The target was a bacterial antibiotic biosynthesis monooxygenase.

Target sequence: MNIPKALVRPTLFFGAALALIACHTNPGTQTPQKVRLAKVVIDSTQLESYKKILKEEIEASVQKEPGVLTLYAVFEKERPSHLTILEIYASEEAYQSHIKTPHFLKYKNGTAAMVKALELIDADPLIPGLKIK

Starting minibinder: QLSPEEAIRVFKELVENGEADEEELLYFKLALEKNGGAFGSKKAGRPVFYFDEELRKALEAAQ

Predicted starting complex, target first:
Amino acid sequence: MNIPKALVRPTLFFGAALALIACHTNPGTQTPQKVRLAKVVIDSTQLESYKKILKEEIEASVQKEPGVLTLYAVFEKERPSHLTILEIYASEEAYQSHIKTPHFLKYKNGTAAMVKALELIDADPLIPGLKIK
Amino acid sequence: QLSPEEAIRVFKELVENGEADEEELLYFKLALEKNGGAFGSKKAGRPVFYFDEELRKALEAAQ
């Protein structure tokens, strides 16, 4: 399939689509955790390499950053190149620190070409203190 | 038509306003460097990035 580089590049869409309604003026300042689902689709031919890189990033994050409470990644059995990461940070500040770390940037830069789709979904935890035993 | 630098500035304003976040900005910059951008849509007020238009259509049709 030849996919033309049309004038519908996201740069044009950003100008129009992202001027629309945004509802994120200053959520509560004392939210104890930041919880998020990252839904990712990976190029199936690069899946094993992606898993190695993601594993290294997750291990480094949990080991080096007290504010990263979990990065729990699961791959769908029926669609192995589709994954969801449950991300729990101790605070918004912990998340902002996390995305500036060398291990996070190494992961993003090393896997950018492997990612076919990305969706980030902010979420509220039902039981904020629940731990994986 | 925006230059890459202007497009990045616009995206930074969205992050400052809470309409996108820093991880999305980083990914947008990478997409600009590789192929001049990525296809996107909105879901729950936040960008969804696709790097293949046929994949986008297939995933959105499955909803």

All structures and binding effects came from computation, not from measurement.

The first variant combined Glu23→Ala, Phe28→Tyr and Asn35→Ile, and the starting design, serving as the reference, was predicted to bind better. In the binder's second helix, Glu23 had formed salt bridges with target Arg36 and Lys108 and a hydrogen bond with Tyr95. Losing that carboxylate was the likeliest cost, since the other two positions had no steady target contact.

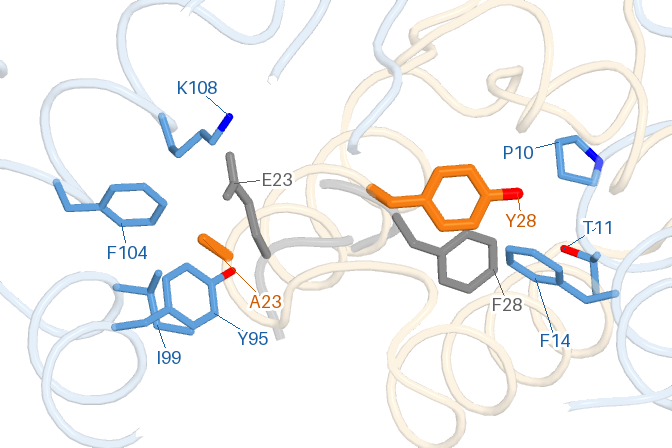
Glu23→Ala and Phe28→Tyr on the reference pose, with old side chains gray, new ones orange, and target residues, including Tyr95 and Lys108, blue. Each close-up shows one of several predicted models, with close polar atoms joined by dashes; only those that persist from model to model count as bonds in the text.

The Gly36→Trp, Phe39→Tyr and Gly45→Asn variant was compared with the same reference, and its predicted binding was judged worse. None of these loop and first-strand positions had steadily touched the target, and the variant could not be placed reliably, so contacts offered no explanation.

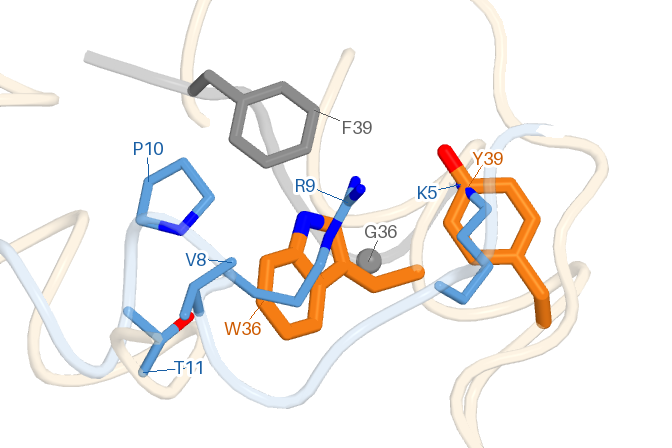
Gly36→Trp and Phe39→Tyr on the reference pose, near target Val8, Arg9 and Pro10.

With Glu24→Ile alone, the computed strength of binding shrank. Glu24, in the binder's second helix, had rested against target Leu120. Isoleucine might seem a natural partner for leucine, but the result suggested that this position preferred a charged or unbranched side chain.

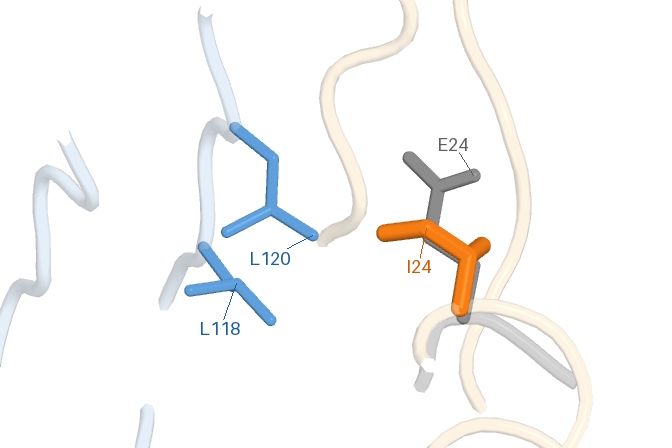
Glu24→Ile beside target Leu118 and Leu120.

Between the Phe11→Trp, Phe28→Gln and Lys34→Met variant and the reference, the better predicted binder was the reference. Of these helical residues, only Lys34 had steadily met the target, at Ala113. Replacing the phenylalanines may also have disturbed the binder's own packing.

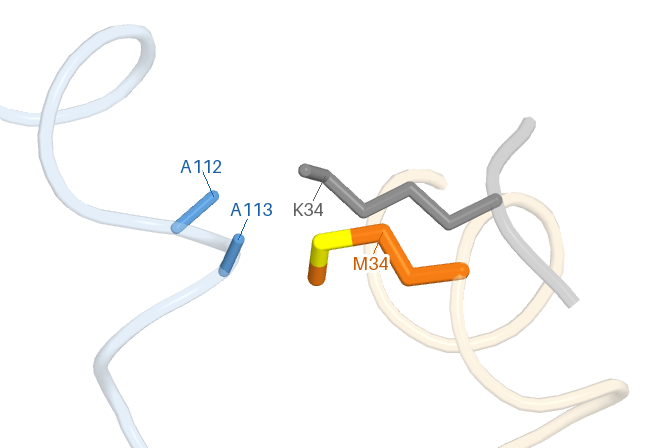
Lys34→Met beside target Ala112 and Ala113.

The Ala38→Trp variant was judged better in predicted binding and became the reference. Neither side chain at this loop position made steady target contact, so the benefit appeared indirect. The binder shifted, its Asn35 gaining a hydrogen bond to the backbone of target Val115 and its Glu23 losing the salt bridge to target Lys108.

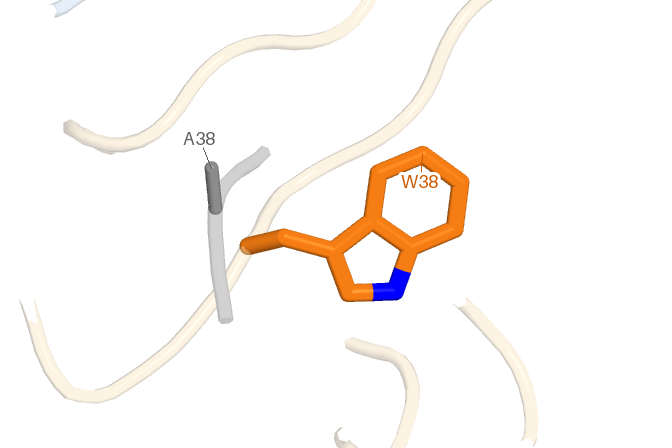
Ala38→Trp, with the earlier binder laid onto the variant's pose.

For Arg46→Glu with Phe49→Tyr, modelled binding weakened sharply. In the binder's second strand, Arg46 had hydrogen-bonded to the backbone of target Leu120, and Phe49 had paired backbones with target Leu118. Either the charge reversal or the added hydroxyl could have upset this pairing.

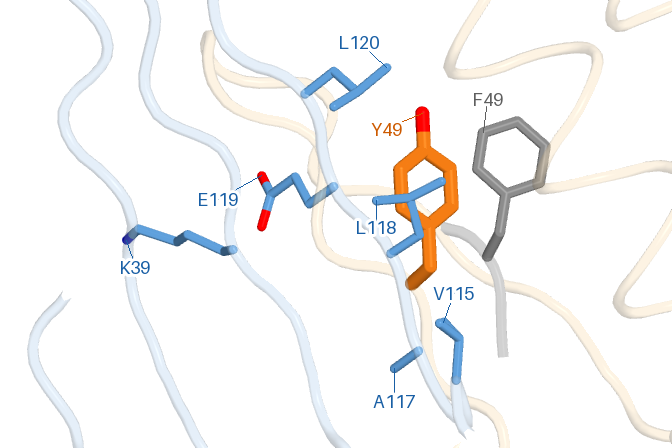
Phe49→Tyr on the reference pose, near target Ala117, Leu118 and Glu119.

Of the Asp21→Glu and Glu24→Gln variant and the reference, the reference was expected to bind better. The binder's loop residue Asp21 had hydrogen-bonded to target Tyr95, while Glu24 had formed a salt bridge with target Arg36 in this pose. Lengthening one acid and neutralizing the other plausibly spoiled the fit to this polar patch.

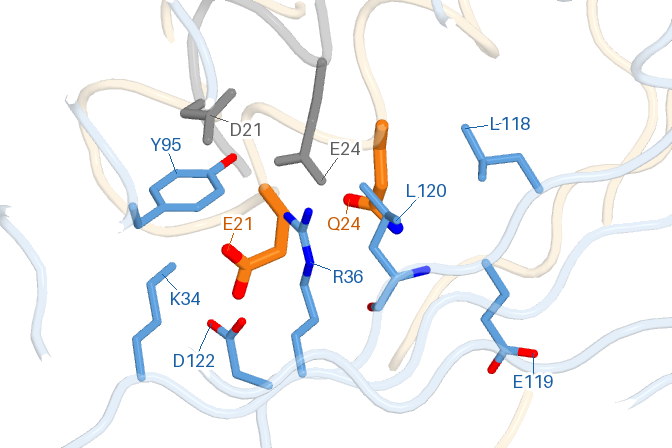
Asp21→Glu and Glu24→Gln on the reference pose, near target Arg36, Tyr95 and Leu120.

Glu24→Ile returned alongside Phe49→Leu, and predicted binding was judged far worse. Isoleucine could not keep the salt bridge to target Arg36. Leucine could in principle keep the backbone bond to target Leu118, so any cost at position 49 probably came from losing the ring.

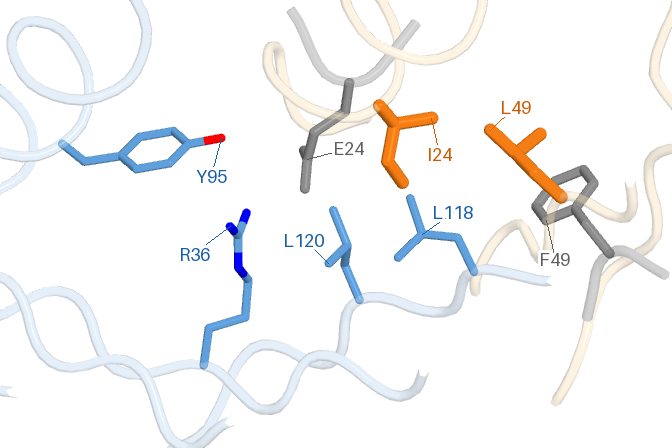
Glu24→Ile and Phe49→Leu with target Arg36, Tyr95, Leu118 and Leu120.

With Tyr27→Phe, Gly37→Lys and Phe51→Arg, computed binding grew much stronger, and all three were carried forward. Arg51, in a binder loop, kept the backbone bond to target Lys116 and added a salt bridge to target Asp43 and a hydrogen bond to the Ala113 backbone. These apparently outweighed the like charge of Lys116.

In the binder's second helix, Phe27 gave up tyrosine's hydrogen bond to target Thr111 and lay against Val115 and Leu118, a nonpolar surface suited to a plain ring. Binder Lys37 made no steady contact. The pose also moved, with target Arg36 pairing with binder Asp21 and Glu23 instead of Glu24, so no single replacement could be credited.

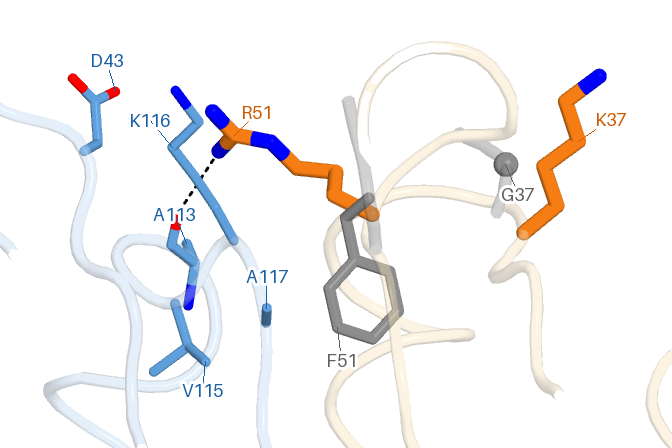
Phe51→Arg and Gly37→Lys with target Asp43, Ala113 and Lys116.

Between the Ser41→Val and Leu55→Thr variant and the reference, the better predicted binder was the variant, which took over. Binder position 41 had no steady contact before or after, and third-helix Thr55 leaned on target Lys116 as leucine had. A shift let binder Lys34 hydrogen-bond to the backbone of target Asn109, but contacts explained little else.

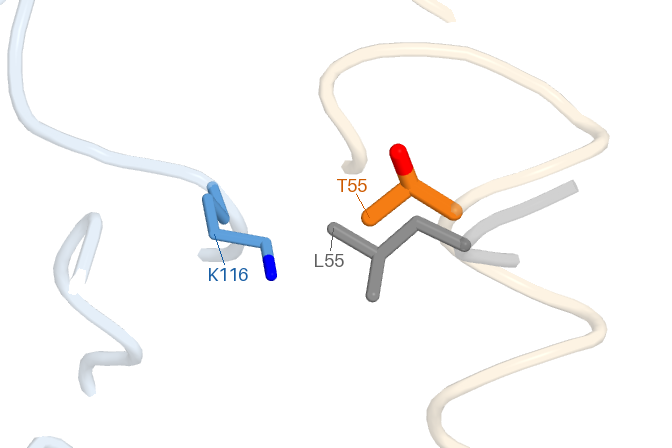
Leu55→Thr beside target Lys116, in the variant's pose.

The Asp21→Leu and Leu32→Phe variant was judged far worse in modelled binding. Asp21 had held target Arg36 by a salt bridge and Tyr95 by a hydrogen bond, whereas leucine only grazed them. Binder position 32 made no steady contact either way, which pointed to the lost acid.

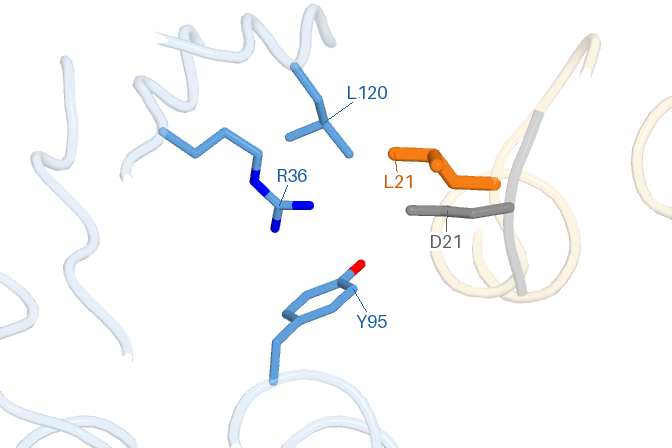
Asp21→Leu with target Arg36, Tyr95 and Leu120, in the variant's pose.

For Lys42→Leu, Ala44→Asp and Leu59→Tyr, the predicted strength of binding grew, giving a new reference. In the binder's third helix, Tyr59 kept leucine's contact with target Val41 and added a hydrogen bond to target Glu119, putting both ring and hydroxyl to use. First-strand Leu42 brushed target Leu12 and Phe13, where lysine had brushed Thr11. Binder Asp44 found no steady partner, while a shift restored the bond from binder Arg46 to the backbone of target Leu120.

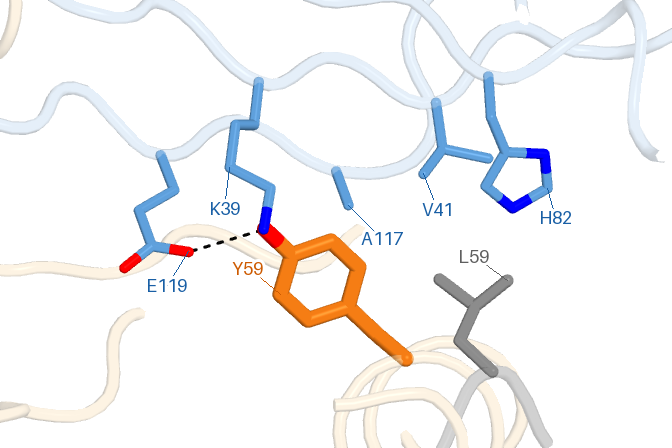
Leu59→Tyr with target Lys39, Val41 and Glu119.

Of the Phe28→Arg, Trp38→Asp and Arg51→Trp variant and the reference, the reference was by far the better predicted binder. Trp38 had by then settled against target Val115, Lys116 and Ala117, a surface that a small acid would cover poorly. Tryptophan at binder position 51 also forfeited the salt bridge to target Asp43. Binder Phe28 had no steady contact to lose.

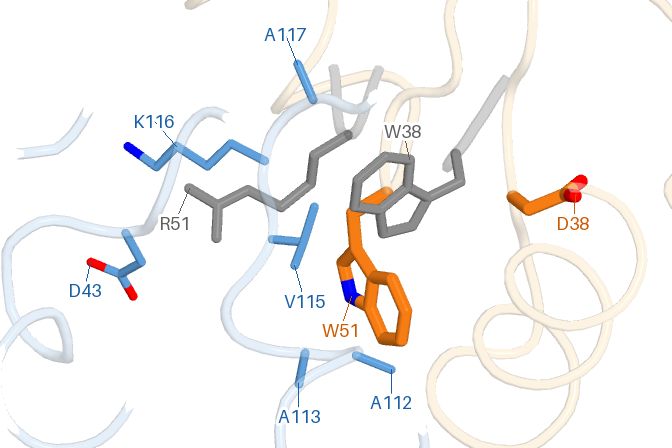
Arg51→Trp and Trp38→Asp with target Asp43, Val115, Lys116 and Ala117.

Lys34→Trp with Phe49→Ala was judged far worse in computed binding. Phe49 had both paired backbones with target Leu118 and packed against it, and alanine probably left a gap there. Tryptophan may also have been too bulky where Lys34 had met target Ala113.

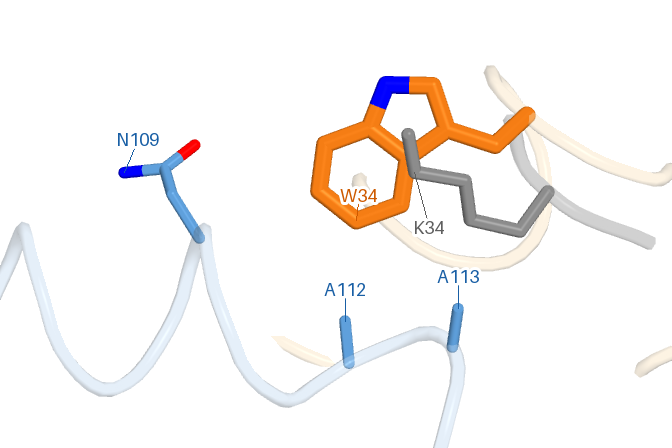
Lys34→Trp on the reference pose, near target Asn109, Ala112 and Ala113.

With Glu24→Ile, Lys34→Leu and Tyr50→Asp, expected binding fell steeply. The original residues had touched target Leu120, Ala113 and Ala117, respectively. Glu24→Ile had already been unfavorable alone, and trading a second-strand ring for a charge beside a nonpolar residue may have compounded the loss.

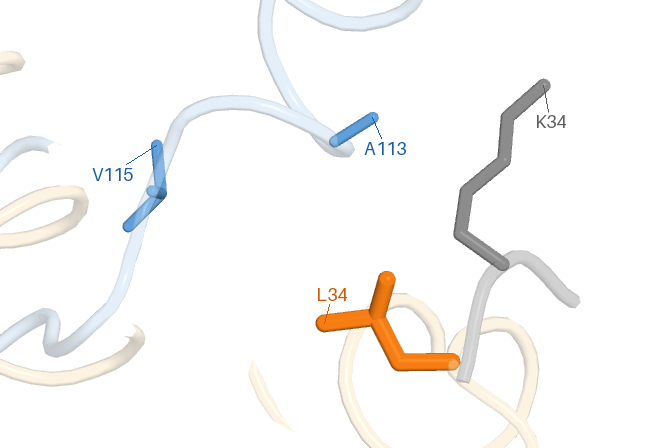
Lys34→Leu on the reference pose, near target Ala113 and Val115.

Between the Glu22→Gln, Glu23→Trp and Phe39→Gln variant and the reference, the predictions strongly favored the reference. Glu23 had bridged target Arg36 and Lys108 and hydrogen-bonded to Tyr95, while nestling against Ile99, Phe104 and Leu120. A large neutral ring seemed ill suited to that site. Binder Glu22 and Phe39 had made only glancing contacts.

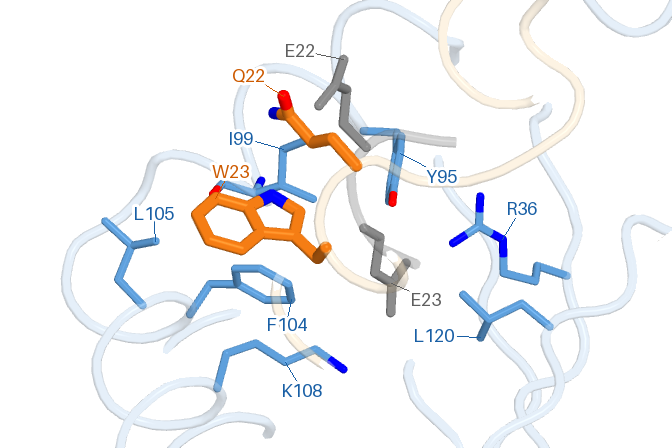
Glu23→Trp and Glu22→Gln with target Arg36, Tyr95, Ile99 and Lys108.

Leu42→Lys, which restored the starting residue, was judged far worse in predicted binding. The light contact with target Leu12 and Phe13 vanished, the pose moved, and binder Arg46 lost its bond to the backbone of target Leu120. This lone replacement showed that leucine mattered more than its contacts implied, perhaps by steadying the binder's strands.

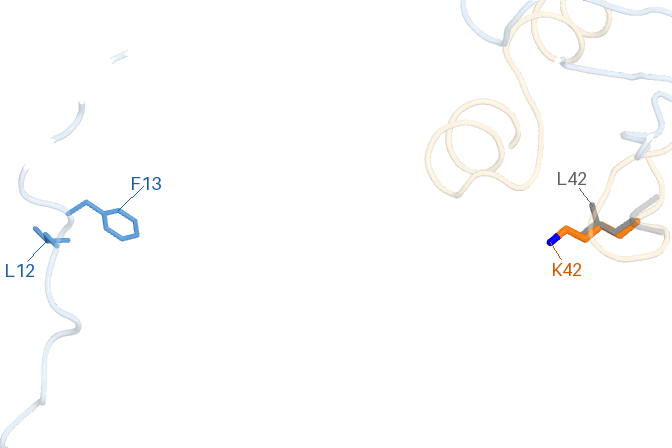
Leu42→Lys beside target Leu12 and Phe13.

The best design overall carried Tyr27→Phe, Gly37→Lys, Ala38→Trp, Ser41→Val, Lys42→Leu, Ala44→Asp, Phe51→Arg, Leu55→Thr and Leu59→Tyr. It was predicted to bind far better than the starting design, with a confidently modelled interface.

Final sequence: QLSPEEAIRVFKELVENGEADEEELLFFKLALEKNGKWFGVLKDGRPVFYRDEETRKAYEAAQ

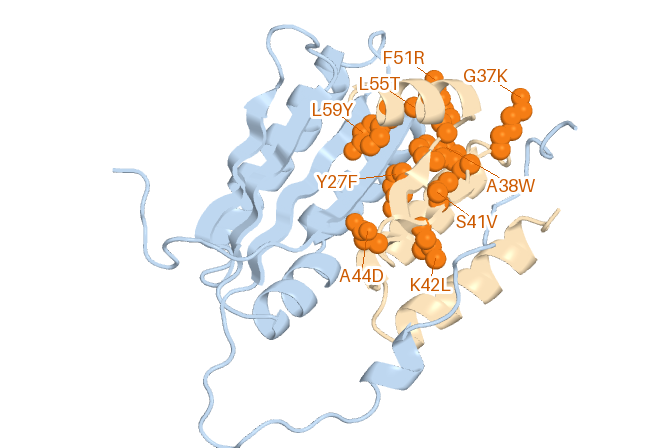
The final complex, with the target pale blue, the binder pale orange and the replaced side chains as orange spheres.

The predictions favored a binder with acids at positions 21 and 23, facing the target patch formed by Arg36, Tyr95 and Lys108, and with glutamate kept at 24. Along the target stretch from Val115 to Leu120, they favored backbone pairing through binder positions 49 and 51, surrounded by aromatic packing from Phe27, Trp38, Phe49 and Tyr50. The preferred design also had leucine at 42, arginine at 51 reaching target Asp43, and tyrosine at 59 reaching target Glu119, while its first helix covered target Phe13 with Val10, Phe11 and Leu14.

The changes to avoid, by these predictions, were nonpolar replacements for the three acids, loss of the rings at 38, 49 or 50, charge reversal at 46, and lysine at 42. Only positions 24, 38 and 42 were tested singly, so the other preferences were inferred from combined replacements and modelled contacts.